Side-chain changes in a minibinder against Peptostreptococcus thioredoxin

The target is a thioredoxin from Peptostreptococcus, with the sequence: MKLLVWNKENSIEDVIKKDKIVILEFGSEVCGACKSINYKLSNWIEEREGIVGYYIAVEDNMELAAELGIFSSPVVMVYVEEALTIREAGYFGLEQILKDILRYKNLLEDK

The starting design is a helical minibinder of 89 residues: SFFSFFFVAFLKKLLKKVKKEQRKNVKFALAAVKSGDIEDAKIVLRLLKAELKQAKSDGGDSSELIKLLKILIKFMEKFIKKLKKKEKK

Predicted structure:
């Protein structure tokens, strides 16, 4: 799968329904940490199925960012079965987030 | 393992009683109990709490879902406590 750029064609509510696991990355062009996270997340998603990711540029989506209480970047939000299960902002370990997502993915595939 | 037997049996009975739309949450709990991995159990508890928060904020009638989620959360907390006691030996 590929990390997509969110372009307002679909509501956030519709985006969350696109798959069982949906990742939202909020970032900005002036944020160096955001670029590193975007690169790592993009590569990680491309190697996997059943995970959909969106990049959301805060500077282009100020109203949405305000609604979600996003006052800094980067922010990573993970929805599992439409429920917000992970939210990290500012300084966080991406590796732990990705490990947790794989754990959810494995549990979803066990029936 | 004998330890997991009663936890699995409870969830299997619950799975037969819930509506189709609600079975996913019971299945998450069942997968974690079957694995016996405390980290799986913790991450399922996190998901169930997130589902409960979402259900309480929804504008529709979610009373049956809320009741189920509270049962599953208490169940998972008990299971995690039992796993922690097993690890301390």
């Amino acid at each position: 799968m590929k990390l997509l750029v969110w372009n307002k064609e679909n509501s956030i509510e519709d985006v969350i329904k696109k798959d069982k696991i949906v990742i939202l990355e909020f970032g900005s062009e002036v944020c160096g940490a955001c670029k590193s996270i975007n690169y790592k997340l993009s590569n990680w998603i491309e190697e996997r199925e059943g995970i959909v990711g969106y990049y959301i540029a805060v500077e282009d989506n100020m109203e949405l960012a305000a609604e979600l209480g996003i006052f800094s970047s980067p922010v990573v939000m993970v929805y599992v079965e439409e429920a917000l299960t992970i939210r990290e902002a500012g300084y966080f370990g991406l590796e732990q987030i990705l490990k947790d997502i794989l754990r959810y993915k494995n549990l979803l595939e066990d029936k | 393992s004998f330890f997991s037997f009663f936890f699995v049996a409870f969830l299997k009975k619950l799975l037969k009683k819930v509506k189709k739309e609600q079975r996913k949450n019971v299945k998450f709990a069942l997968a974690a109990v079957k694995s016996g991995d405390i980290e799986d159990a913790k991450i399922v508890l996190r998901l169930l709490k997130a589902e409960l928060k979402q259900a309480k904020s929804d504008g529709g009638d979610s009373s049956e879902l809320i009741k189920l989620l509270k049962i599953l959360i208490k169940f998972m907390e008990k299971f995690i406590k039992k796993l922690k006691k097993k690890e301390k030996k």

The target site combines a helix bearing D100, R103, Y104, L107 and L108 with the strands and turn running from V80 to E88. Binder helices 2 and 3 face it. All structures and outcomes here are model predictions, not experimental measurements. Each round makes one mutation in the parent sequence, meaning the best design so far.

1. D40Y — predicted call: much worse. In the parent sequence, binder D40 on helix 3 forms a salt bridge with target R103 and rests against R103 and L107. The tyrosine variant cannot be placed reliably, so its contacts are unknown. Trading the charge pair for a bulky neutral ring is the likely cost.

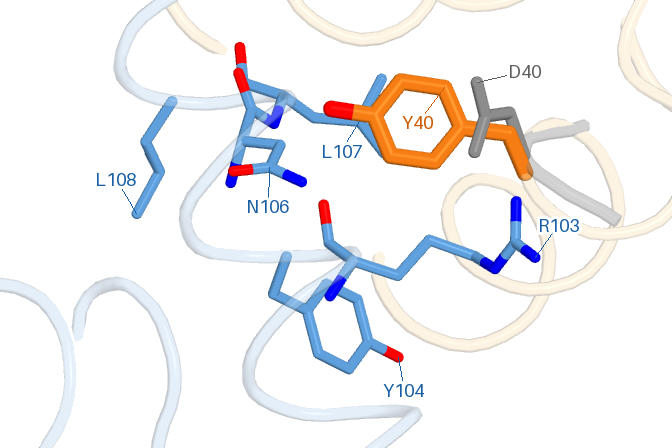
D40Y laid onto the parent's pose near target R103 and L107, with the old side chain gray, the new one orange and target residues blue. Dashes in these pictures mark polar contacts in a single prediction; the discussion ignores those that don't recur across predictions.

2. With the parent sequence as the baseline, L47Y greatly raises predicted affinity. Binder L47 on helix 3 contacts only target V80, whereas tyrosine also reaches E81, A83 and Y104. Binder F28 meanwhile exchanges target E81 for V80 and Y104. The larger ring seems to fill the space between the target's turn and helix. L47Y is carried forward.

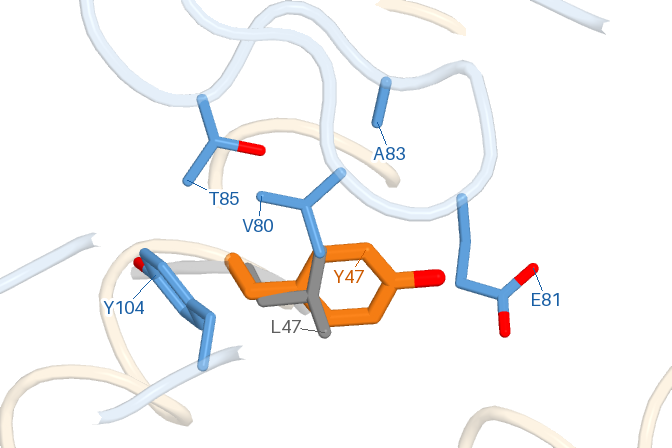
L47Y among target V80, E81, A83 and Y104.

3. Carrying Y47N, the binder is predicted to be severely impaired in binding relative to the parent sequence. The ring that met target V80, E81, A83 and Y104 is gone, and no dependable binding arrangement emerges. Asparagine is probably too short and polar to cover this patch.

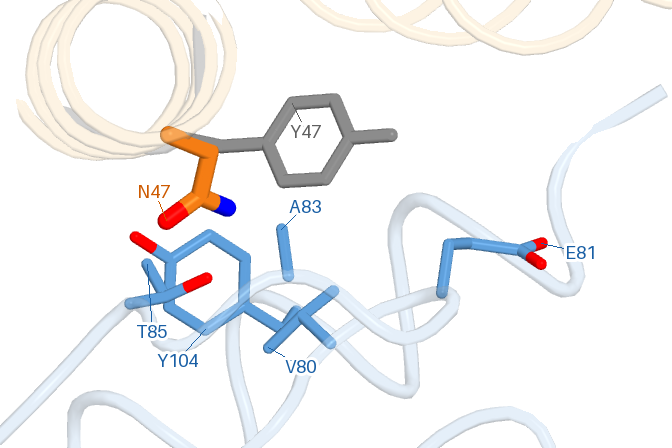
Y47N laid onto the parent's pose near target V80, E81, A83 and Y104.

4. If K24P is introduced, the computed verdict for binding is impairment. Binder K24 on helix 2 lies against target E81 and hydrogen-bonds to its backbone, while proline makes no lasting contact. Proline may also disturb the helix, and this round cannot separate the two effects.

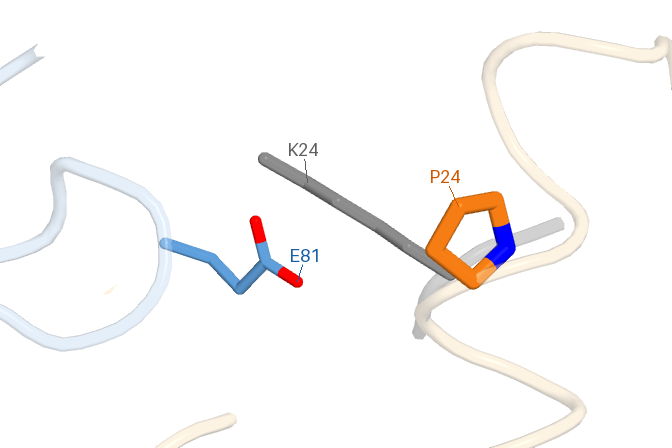
K24P beside target E81.

5. By the model's reckoning, the A50R variant is a much weaker binder than the parent sequence. Binder A50 on helix 3 only grazes target L84 and T85. Arginine leans on T85 and hydrogen-bonds to its backbone, but binder Y47 loses contact with target E81. Accommodating the long side chain apparently costs more than the new bond returns.

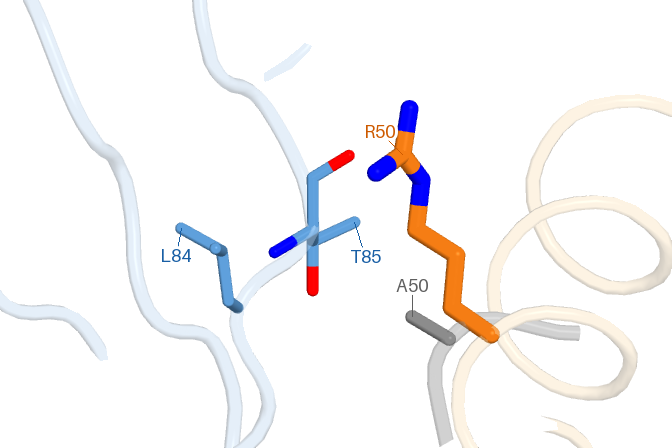
A50R beside target L84 and T85.

6. A50K — predicted call: much worse. Where alanine skimmed target L84 and T85, lysine skims only T85, and binder Y47 again loses target E81. The shared loss suggests that a long, positive side chain here unsettles the tyrosine one helical turn away.

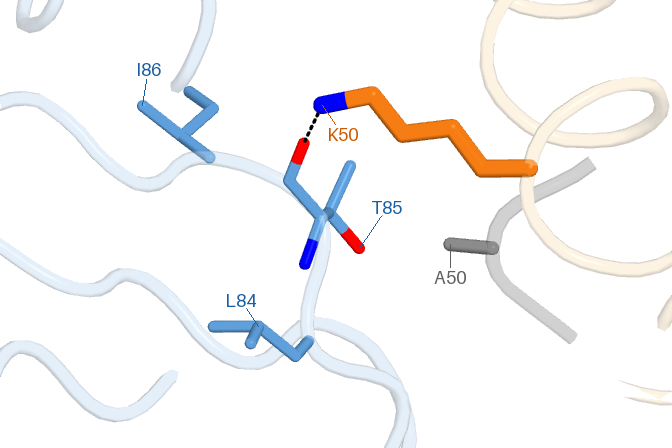
A50K near target L84, T85 and I86.

7. With the parent sequence as the baseline, I43L raises predicted affinity. At this helix 3 position, both residues sit against target D100, R103 and Y104, and their backbone hydrogen-bonds to Y104. Elsewhere, binder K24 stops packing against target E81, binder R46 loses its salt bridge to target D100, and binder Y47 loses target Y104. The contacts do not explain the gain, though leucine's greater preference for helices may contribute. I43L is carried forward.

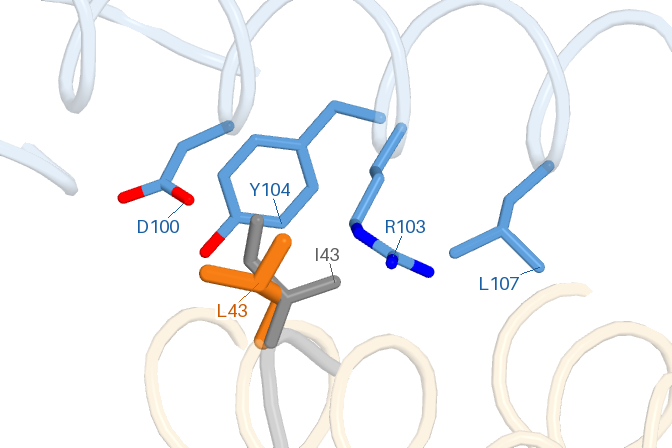
I43L against target D100, R103, Y104 and L107.

8. Carrying L43F, the binder is expected to bind far less well than the parent sequence. Phenylalanine keeps leucine's contacts, and binder K24 regains target E81. However, binder A31 parts from target L107, and binder R46 from target I86. The larger ring may wedge the neighbouring surfaces apart.

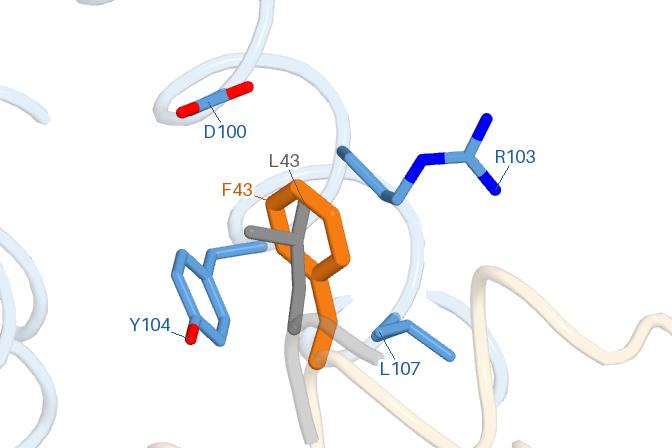
L43F against target D100, R103, Y104 and L107.

9. If L43H is introduced, the predicted verdict is severe impairment of binding. Histidine retains leucine's contacts and adds a hydrogen bond to target D100, while binder R46 recovers its D100 salt bridge and leaves target I86. Together with phenylalanine, this suggests that a ring fits poorly here, even one with a polar partner.

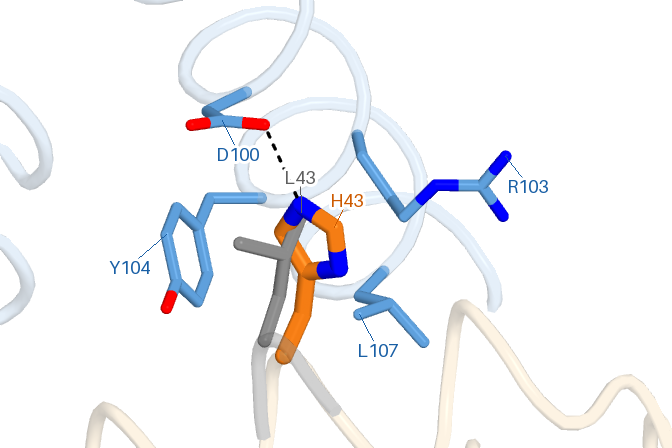
L43H against target D100, R103, Y104 and L107.

10. By the model's reckoning, the A50Q variant binds much more weakly than the parent sequence. Alanine now brushes target A83, L84 and T85. Glutamine brushes only the last two, and binder A31 picks up target D110. Glutamine is neutral, so positive charge alone cannot account for the losses at position 50, and size is the likelier cause.

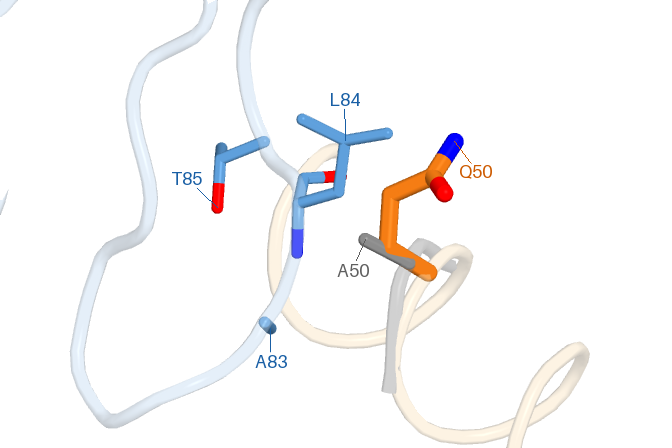
A50Q beside target A83, L84 and T85.

11. S4I — predicted call: no appreciable difference. Neither serine nor isoleucine at this position on binder helix 1 keeps in contact with the target, which plausibly explains why the added hydrophobic bulk matters so little. The parent sequence keeps S4.

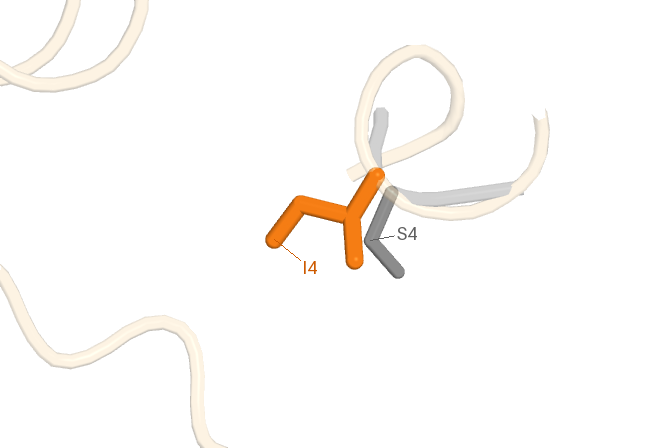
S4I, with no target residue near enough to draw.

12. With the parent sequence as the baseline, Y47P sharply lowers predicted affinity. Tyrosine covers target V80, E81 and A83, but proline meets only T85. Binder R46 gives up target T85 and I86 for a salt bridge with D100, and binder E51 loses target A83. Besides removing the ring, proline probably distorts helix 3, since it cannot donate a backbone hydrogen bond.

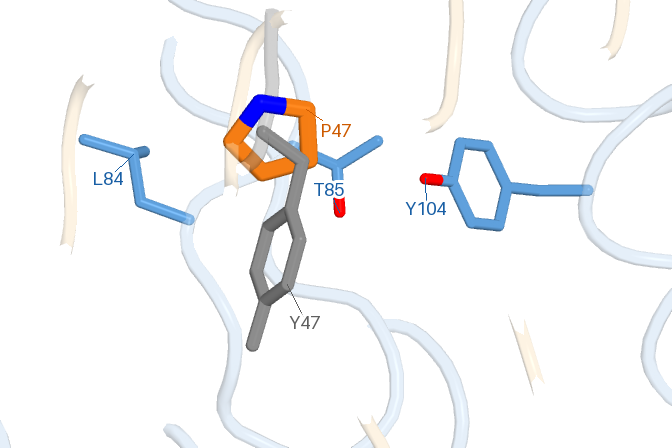
Y47P near target L84, T85 and Y104, with the old binder laid onto the new pose.

13. Carrying F28Y, the binder is greatly impaired in modelled binding relative to the parent sequence. Binder F28 on helix 2 nestles among target V80, Y104, L107 and L108. Tyrosine keeps only L108 of these and instead touches and hydrogen-bonds to target E81. Binder K24 gains a salt bridge to E81, binder V44 replaces A31 against target L107, and binder Y47 loses target A83. The hydroxyl seems to draw the ring out of its hydrophobic seat.

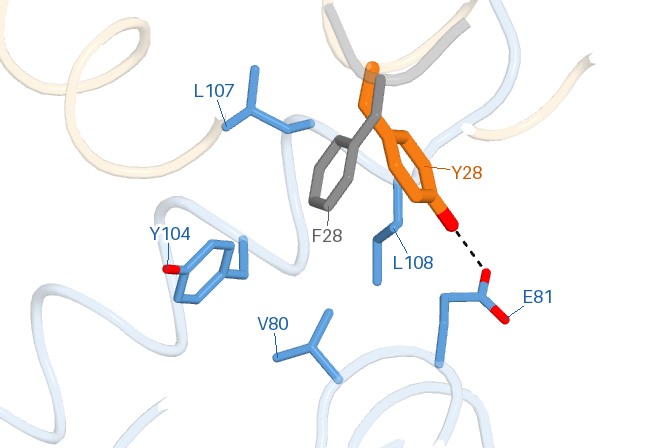
F28Y among target V80, E81, Y104, L107 and L108.

14. If A31D is introduced, the computed verdict is a large loss of binding. Binder A31 on helix 2 rests on target L107, whereas aspartate makes only glancing contact with L107 and K111. A carboxylate is costly to strip of water and probably suits the leucine surface less than a methyl group does.

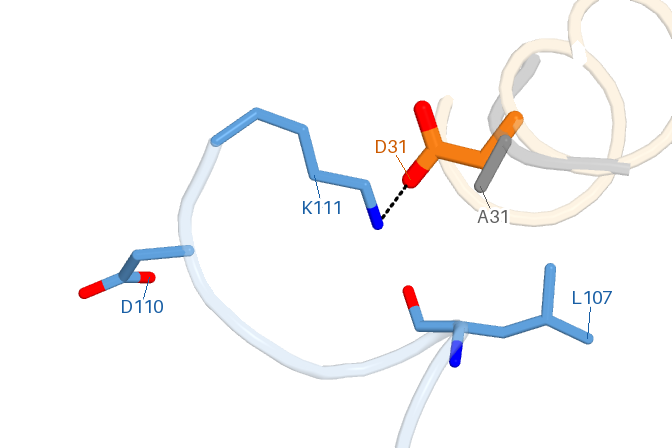
A31D near target L107, D110 and K111.

15. By the model's reckoning, the A50I variant is a weaker binder than the parent sequence. Isoleucine turns alanine's light touch on the target strand into packing against T85. Binder A31 gains target D110, but binder R46 loses target I86. The penalty is milder than with the longer, polar substitutes, yet still suggests limited room.

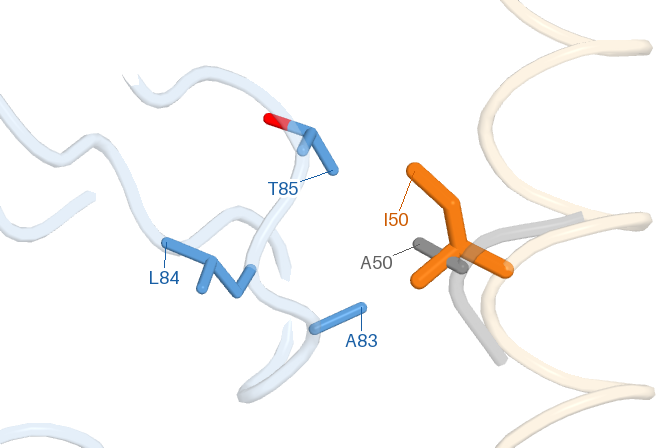
A50I beside target A83, L84 and T85.

16. D37N — predicted call: worse. Binder D37, in the loop before helix 3, forms a salt bridge with target R103, which asparagine reduces to a hydrogen bond. The two side chains are nearly the same size, so the missing negative charge is the probable cause.

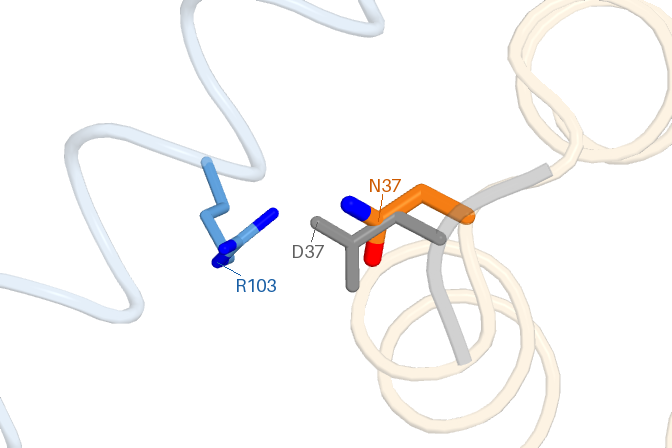
D37N beside target R103.

The best design overall is I43L+L47Y, which has a confidently modelled interface and is predicted to bind far better than the starting design: SFFSFFFVAFLKKLLKKVKKEQRKNVKFALAAVKSGDIEDAKLVLRYLKAELKQAKSDGGDSSELIKLLKILIKFMEKFIKKLKKKEKK

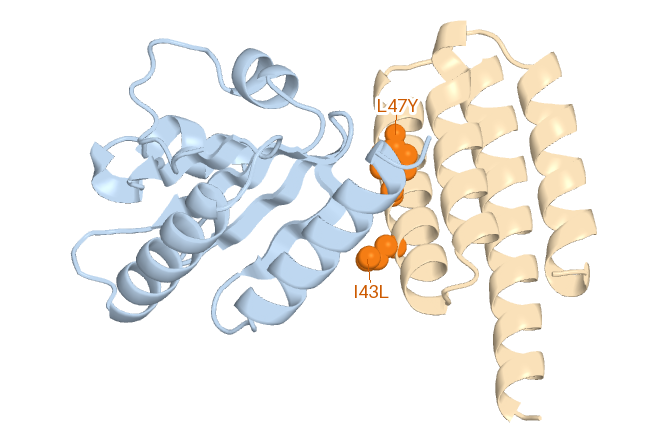
The whole final complex, with the target pale blue, the binder pale orange and the side chains changed by I43L+L47Y as orange spheres.

The predictions favor a binder that covers the target's hydrophobic patch with closely fitted side chains. That means tyrosine at 47 over target V80, E81 and A83, phenylalanine at 28 among target V80, Y104, L107 and L108, and leucine at 43 against the target helix. They also favor acidic residues at binder positions 37 and 40 to pair with target R103, and alanine at 31 and 50, facing target L107 and the strand around T85 respectively. Binder E39, R46, E51 and Q54 also touch the target, but their contributions are untested.

The predictions argue against rings at binder position 43, a hydroxyl on the ring at 28, an acid at 31, a short polar residue at 47, added bulk at 50, and proline at 24 or 47. They also warn against trading fit for an extra hydrogen bond: A50R, L43H and F28Y each gain one, and each is predicted to bind far more weakly.